# A nanobody against ribosomal protein L28

This site on the 60S ribosomal protein L28 from Mucorales posed a problem of mixed chemistry. Alanines and glycines offered little side chain to grip, while the nonpolar strand residues nearby shared the surface with lysines and glutamates. A binder had to fit small groups closely while accommodating charges of both signs.

Target sequence: MRHFHLKRNQYWRPIVNLDQIWSLAGEGVREKYKNTEKVPVVDALQNGYGKVLAKGKVGQPIIVRTRFVSRRAEEKIKAAGGVVELIA

Starting nanobody: QVQLQESGGGLVQPGGSLRLSCAASGDISSFNAMGWYRQAPGHQRELVAVKIRDGSTEYTESVKGRFTISRDNARKMVYLQMNSLKPEDTAVYYCNALLLRRDGGEWYKHSYWGQGTQVTVSS

The two are predicted to dock like this:
Amino acid sequence: MRHFHLKRNQYWRPIVNLDQIWSLAGEGVREKYKNTEKVPVVDALQNGYGKVLAKGKVGQPIIVRTRFVSRRAEEKIKAAGGVVELIA
Amino acid sequence: QVQLQESGGGLVQPGGSLRLSCAASGDISSFNAMGWYRQAPGHQRELVAVKIRDGSTEYTESVKGRFTISRDNARKMVYLQMNSLKPEDTAVYYCNALLLRRDGGEWYKHSYWGQGTQVTVSS
């Protein structure tokens, strides 16, 4: 539960970095898809995050659905063979 | 089907340079990413450099500032210029191309690999 008084509840768009992106996909998802032709989808907004930022590595193709992605995060996702789908 | 063939590997002294080439058998402009991976004995294959269709590039940290990836769609070639080579760069280098497609709400990947070219950096 987020604290109500931190910057008067300015925490409206919590962030997630790429080093945490696979944990949002779920237990075993990275390994399940590693040797298949399918590419998993992770919805950052559905997981409570408004922004995807670039710290960390992606390392495998993934589709990231999000309201916001930094340029560097998108470049890293694309370099790993994935795509960012921007959602409203 | 696209076939990839690497060339340009060899033996070089520390501090030297090599230019790897990857020739594709077909059009490469539609691939989402093309790049280079390497595998040293006893290690897993790792990304070295990749050039994305949008023109941006990514490098593994250990080669930044020393390696440069480039692409020539008209000649169907991808290159890796390797400068200031170190013994740690010794590995088999593989060219890779990735095609990403969406079908019926699901996402699919197709990955194409060359056979590899050996780079050895030793005194």

All structures were computed rather than measured, so every effect on binding should be read as a prediction. Numbering runs sequentially along each chain, not by an antibody scheme. Every mutation was made in the binder, and each mutant was compared with the parent sequence, the best design up to that point.

## CDR3 along the target's loops

The bottom line on Arg101Ser with Ser111Tyr was improved predicted binding. Neither original residue had a steady contact, nor did Ser101, but Tyr111 grazed target Pro61 and Ala80. Binder Lys109 gained a hydrogen bond to the backbone of target Tyr33, while binder Leu100 lost its packing on target Val83. Neither mutation could be credited alone, and both entered the parent sequence.

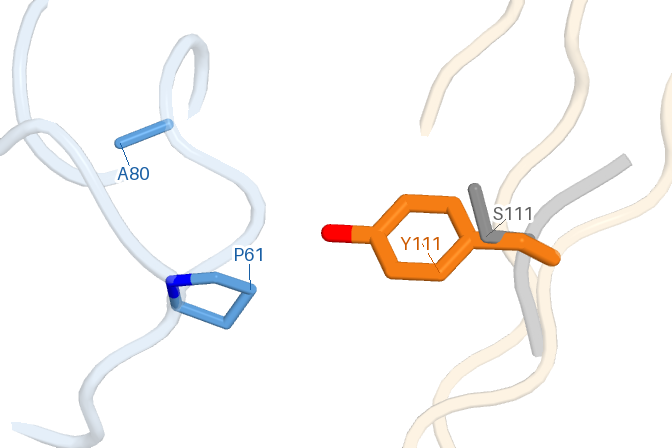
Ser111Tyr beside target Pro61 and Ala80, with the old side chain gray, the new one orange and target residues blue. These views use one predicted model apiece and draw its polar contacts as dashes; the description keeps to bonds found in a majority of the models.

Carrying Leu100Tyr, the binder formed a far weaker predicted interaction than the parent sequence. Leucine had rested on target Gly82, whereas the mutant could not be placed reliably. Packing on glycine means lying against backbone, which may have suited leucine's shape better than a rigid aromatic ring.

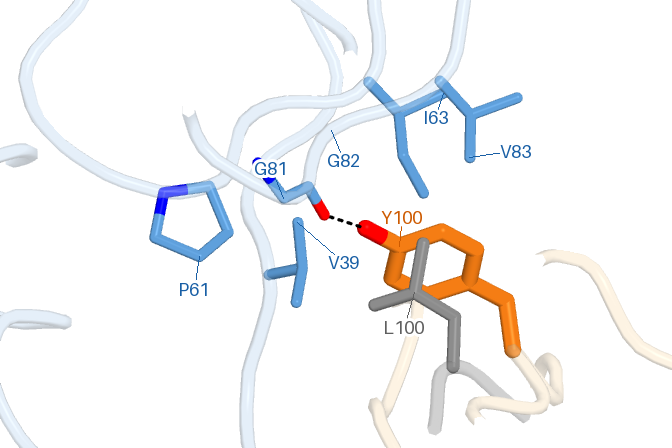
Leu100Tyr with target Gly81, Gly82, Val83 and nearby residues.

Introduced into the parent sequence, Leu100Ile and Tyr108Leu produced a large loss in computed binding. Leu100 had covered target Gly82, and Tyr108 had lain against target Glu37 and Lys38. No dependable pose emerged to separate their effects, but keeping both positions hydrophobic was evidently not enough.

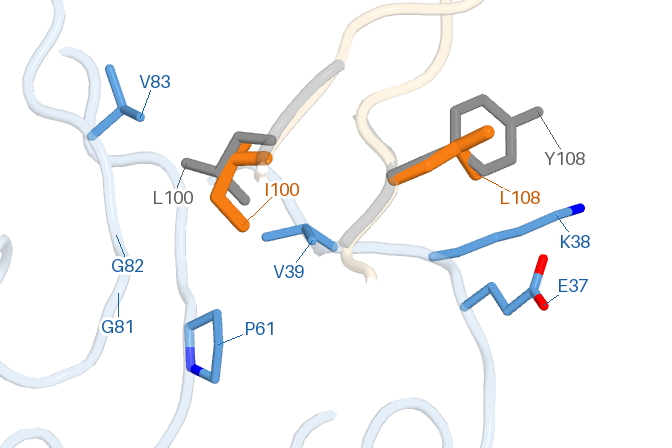
Leu100Ile and Tyr108Leu with target residues including Glu37, Lys38 and Gly82.

## CDR2 on the helix, CDR3 on strand and loops

As for Ile52Met with Arg102Ser, the binder was predicted to bind far worse. Methionine kept isoleucine's packing on target Lys78 and Ala79, but serine offered nothing in place of the salt bridge from Arg102 to target Glu85. The lost charge pair seemed the likelier cause, though it was not tested separately.

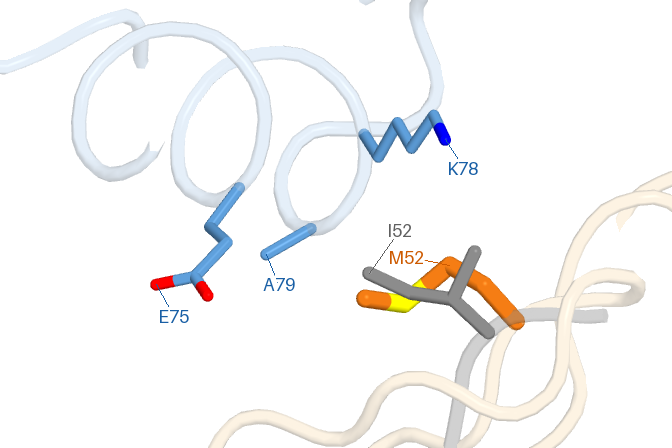
Ile52Met beside target Glu75, Lys78 and Ala79.

The verdict on Leu98Asn with Lys109Met was much poorer predicted binding. Leu98 had packed on target Gly81, and Lys109 had hydrogen-bonded to the target backbone at Tyr33, Thr36, Glu37 and Lys38. The mutant had no trustworthy pose. Methionine lacks the ammonium group that lysine offers to carbonyls, although making position 98 polar could also have mattered.

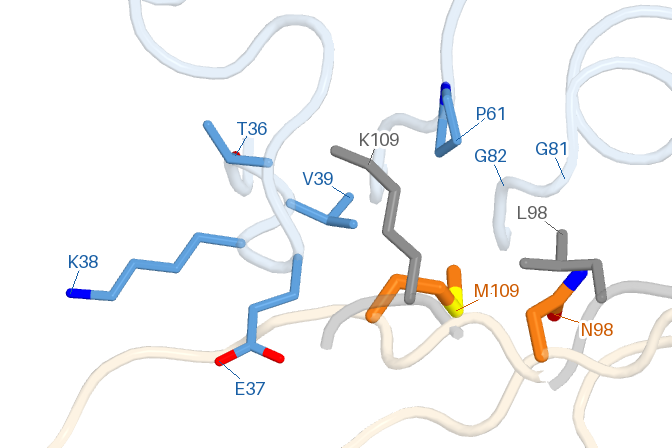
Lys109Met and Leu98Asn with target residues including Thr36, Glu37, Lys38 and Gly81.

With Glu58Tyr and Tyr108Asn, the modelled interaction roughly matched that of the parent sequence, which was retained. Tyr58 still packed on target Ala79, shedding both a salt bridge to target Arg72 and a like-charge approach to Glu75. Asn108 only brushed the loop that tyrosine had covered, while binder Glu106 gained a salt bridge to target Lys38. Gains and losses may have cancelled.

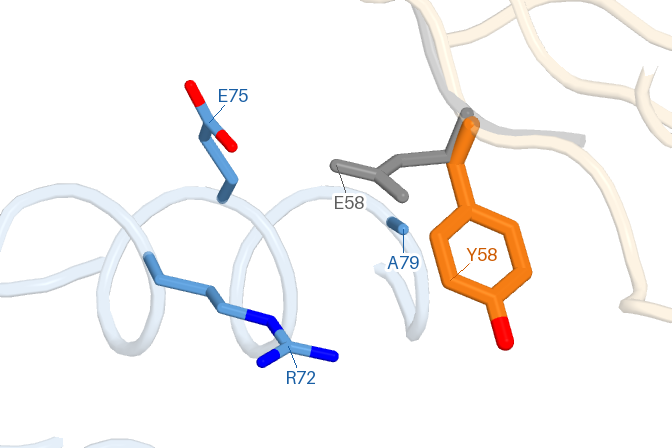
Glu58Tyr beside target Arg72, Glu75 and Ala79.

Placed in the parent sequence, Asp54Ser and Leu100Glu caused a steep drop in predicted binding. No reliable complex was obtained. Serine could not keep the salt bridge from Asp54 to target Lys78, and glutamate put a charge where leucine had met target Gly82, so either mutation was plausibly costly.

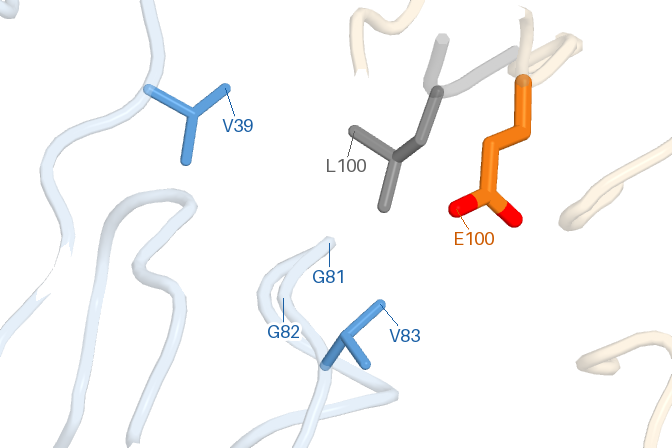
Leu100Glu laid onto the parent's pose, near target Val39, Gly81, Gly82 and Val83.

As for Leu100Asn with Lys109Gly, modelled binding ended up far worse. Asn100 left target Gly82 and skimmed Ile63 and Glu85, while Gly109 replaced lysine's network with a backbone hydrogen bond to target Val39. The binder shifted, losing the packing of Val50 and Ile52 on target Ala79 and the salt bridge to target Lys78. New helix contacts from binder Leu47 and Glu58 apparently did not compensate.

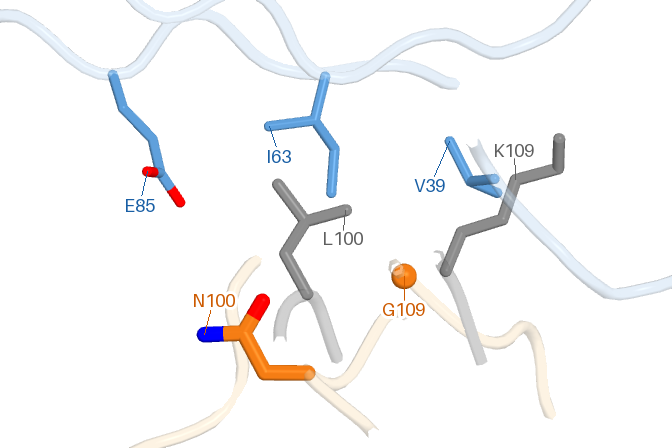
Lys109Gly and Leu100Asn near target Val39, Ile63 and Glu85, with the old binder laid onto the new pose.

## CDR1 at the end of the helix

For Ala33Arg, the bottom line was better predicted binding. Alanine had made no lasting contact, whereas arginine packed on target Ala79 and hydrogen-bonded to its backbone. Carbonyls near a helix's C-terminal end often lack partners, which probably suited a long, positively charged donor. Arg33 joined the parent sequence.

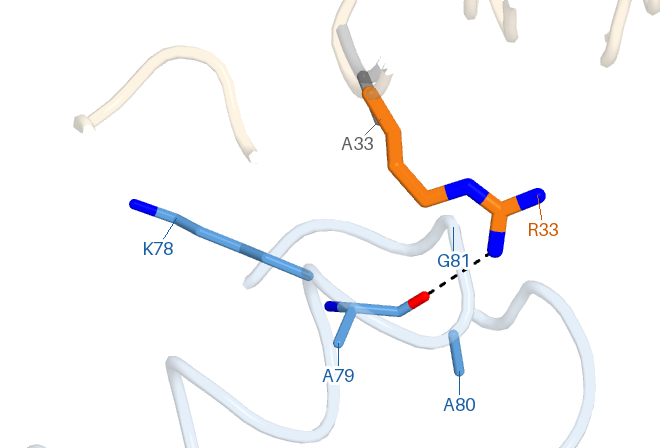
Ala33Arg beside target Lys78, Ala79, Ala80 and Gly81.

## The CDR3 backbone pairing

Carrying Trp107Tyr and Lys109Tyr, the binder was expected to hold the target far more weakly than the parent sequence did. Trp107 had paired backbones with target Val39 and packed on Ile63 and Val83. The mutant found no convincing placement. Tyrosine offers less surface than tryptophan and cannot mimic lysine's charged tip, so both mutations were suspect.

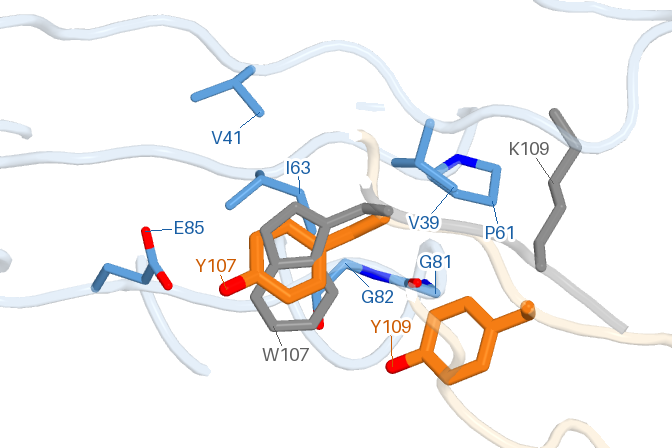
Lys109Tyr and Trp107Tyr laid onto the parent's pose, with target residues including Val39, Pro61 and Ile63.

Introducing Tyr108Asp and Lys109Gln brought a large predicted loss in binding. Both original residues had lain along the target loop around Glu37, and the mutant's position was uncertain. Glutamine can donate hydrogen bonds but is shorter than lysine and neutral, while aspartate might have been repelled by target Glu37.

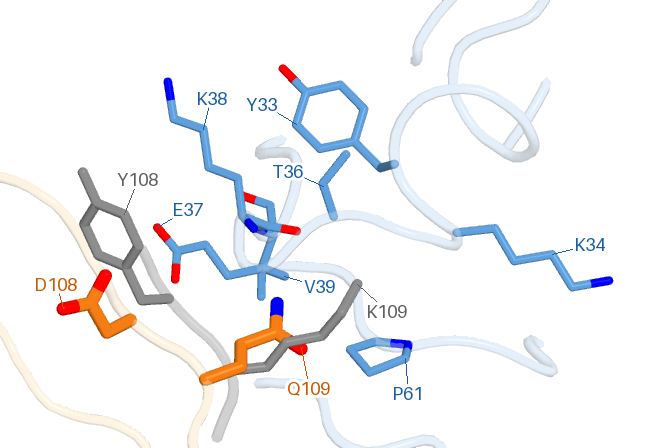
Lys109Gln and Tyr108Asp laid onto the parent's pose, with target residues including Tyr33, Thr36, Glu37 and Lys38.

## The alanine and glycine patch

As for Val50Phe with Leu98Val, computed binding came out far worse. Phenylalanine kept valine's contact with target Ala79, but binder Arg33 and Glu58 lost their packing there, and the shorter Val98 scarcely reached target Gly81. Crowding at one position, a gap at the other, or both could have been responsible.

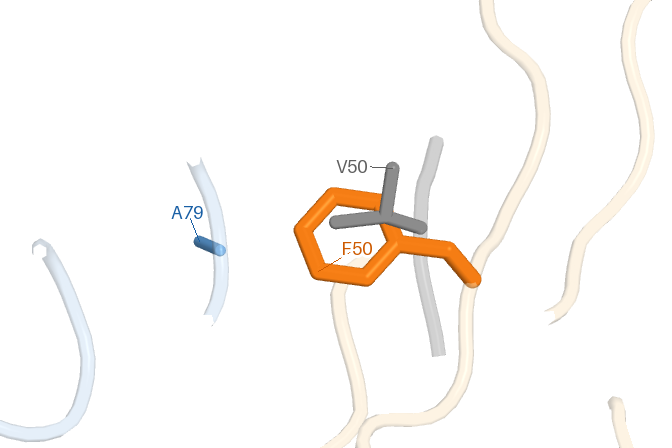
Val50Phe beside target Ala79.

The result for Leu100Arg was much poorer predicted binding. In this parent, leucine packed on target Gly82 and Val83. Arginine kept the Val83 contact and hydrogen-bonded to the backbone of target Gly81 and Gly82. The contacts alone did not explain the loss; perhaps those bonds could not repay giving up leucine's fit and stripping water from a charge.

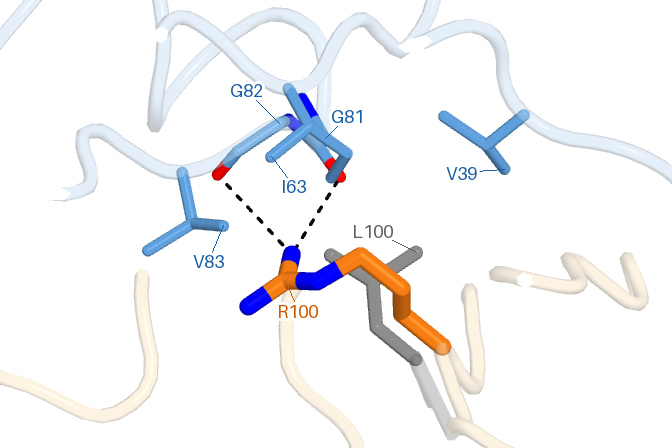
Leu100Arg beside target Val39, Ile63, Gly81, Gly82 and Val83.

Bearing Val50Leu, the binder formed a modelled interaction about equal to that of the parent sequence. Leucine packed on target Ala79 as valine had, while binder Arg33 lost its packing there. The extra carbon seemed to offer no net benefit, and Val50 stayed.

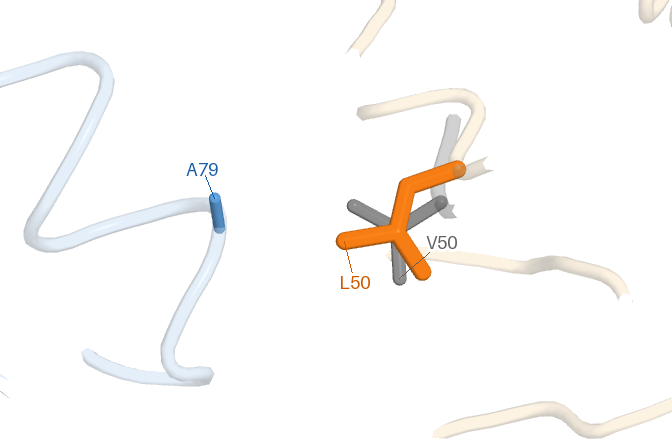
Val50Leu beside target Ala79.

Added to the parent sequence, Leu98Glu and Tyr111Phe sharply reduced predicted binding, leaving no credible pose. Tyr111 had only grazed target Pro61, whereas Leu98 had packed on target Gly81. A carboxylate at that packing position seemed more disruptive than a missing hydroxyl, though the pair could not prove it.

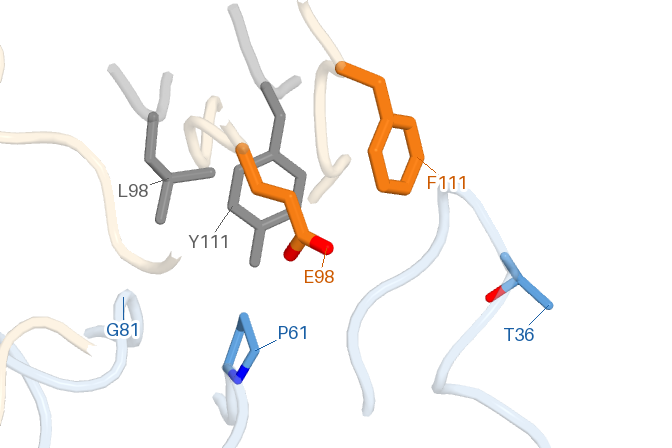
Tyr111Phe and Leu98Glu with target Thr36, Pro61 and Gly81.

## The charged helix face and loop

As for Ile52Thr with Ser56Asn, the binder was predicted to bind better, and both were carried forward. Threonine preserved the packing on target Lys78 and Ala79, and asparagine settled against target Glu75, which serine had hardly reached. Neutral polar groups may have suited this charged face, but their separate contributions were unknown.

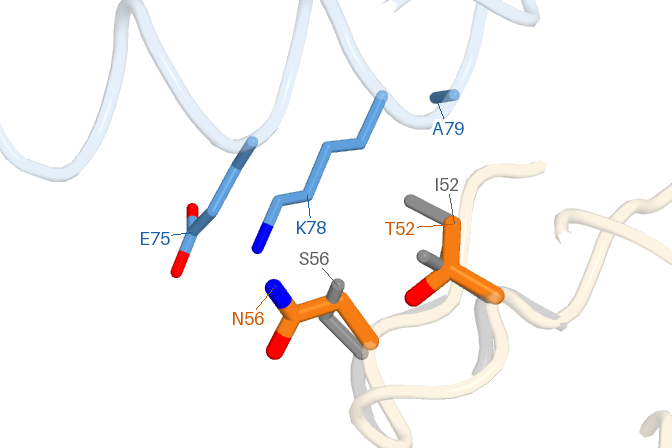
Ile52Thr and Ser56Asn beside target Glu75, Lys78 and Ala79.

The bottom line on Asn56Arg with Tyr108Arg was poorer predicted binding, and neither was kept. Arg56 still packed on target Glu75 and formed a salt bridge to Glu74, but approached the like-charged Lys78. Arg108 added a salt bridge to target Glu37 while losing tyrosine's packing on Lys38, which binder Glu106 now engaged. Repulsion and lost packing may have outweighed the new charge pairs.

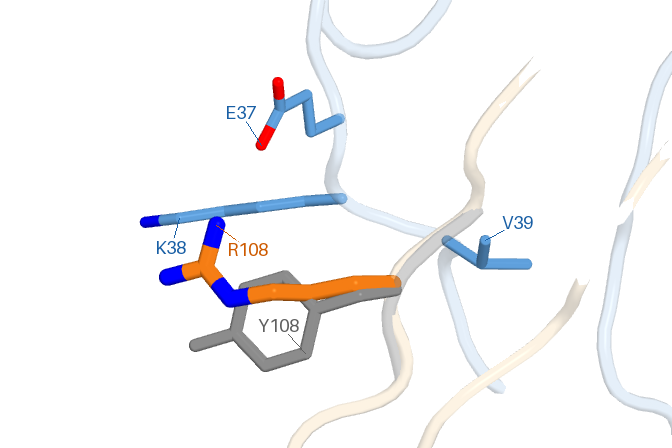
Tyr108Arg beside target Glu37, Lys38 and Val39.

## The whole interface

The best design combined Ala33Arg, Ile52Thr, Ser56Asn, Arg101Ser and Ser111Tyr. It was predicted to bind far better than the starting nanobody, with a confidently modelled interface.

Final sequence: QVQLQESGGGLVQPGGSLRLSCAASGDISSFNRMGWYRQAPGHQRELVAVKTRDGNTEYTESVKGRFTISRDNARKMVYLQMNSLKPEDTAVYYCNALLLSRDGGEWYKHYYWGQGTQVTVSS

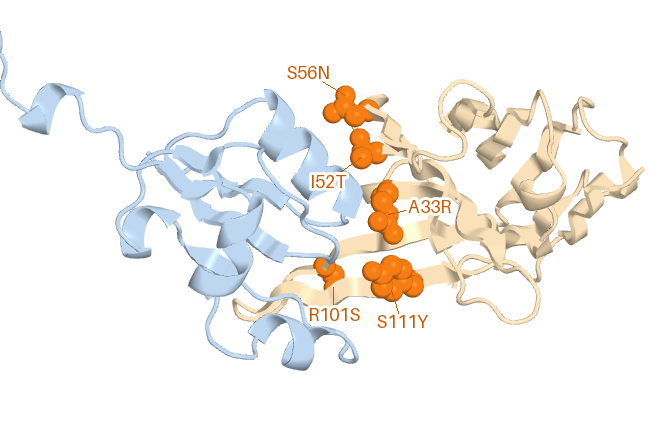
The final complex, with the target pale blue, the binder pale orange and side chains that differ from the start as orange spheres.

On the target helix, the predictions favored binder Arg33 reaching the backbone of target Ala79, a modest aliphatic residue at position 50, and the neutral polar pair Thr52 and Asn56. They also favored keeping the salt bridges from binder Asp54 to target Lys78 and binder Arg102 to target Glu85, although neither residue was mutated alone.

In CDR3, they favored leucines at 98 and 100 against the target's glycines, Trp107 over its nonpolar strand residues, and Lys109 donating hydrogen bonds to its backbone. Of these, only Leu100 was isolated by single mutants. Positions 58 and 108 tolerated one joint replacement.

The changes to avoid were aromatic or charged residues at 100 and, on evidence from paired mutations, shorter or polar residues at 98 and replacements of Lys109. Extra hydrogen bonds or salt bridges did not by themselves ensure better predicted binding.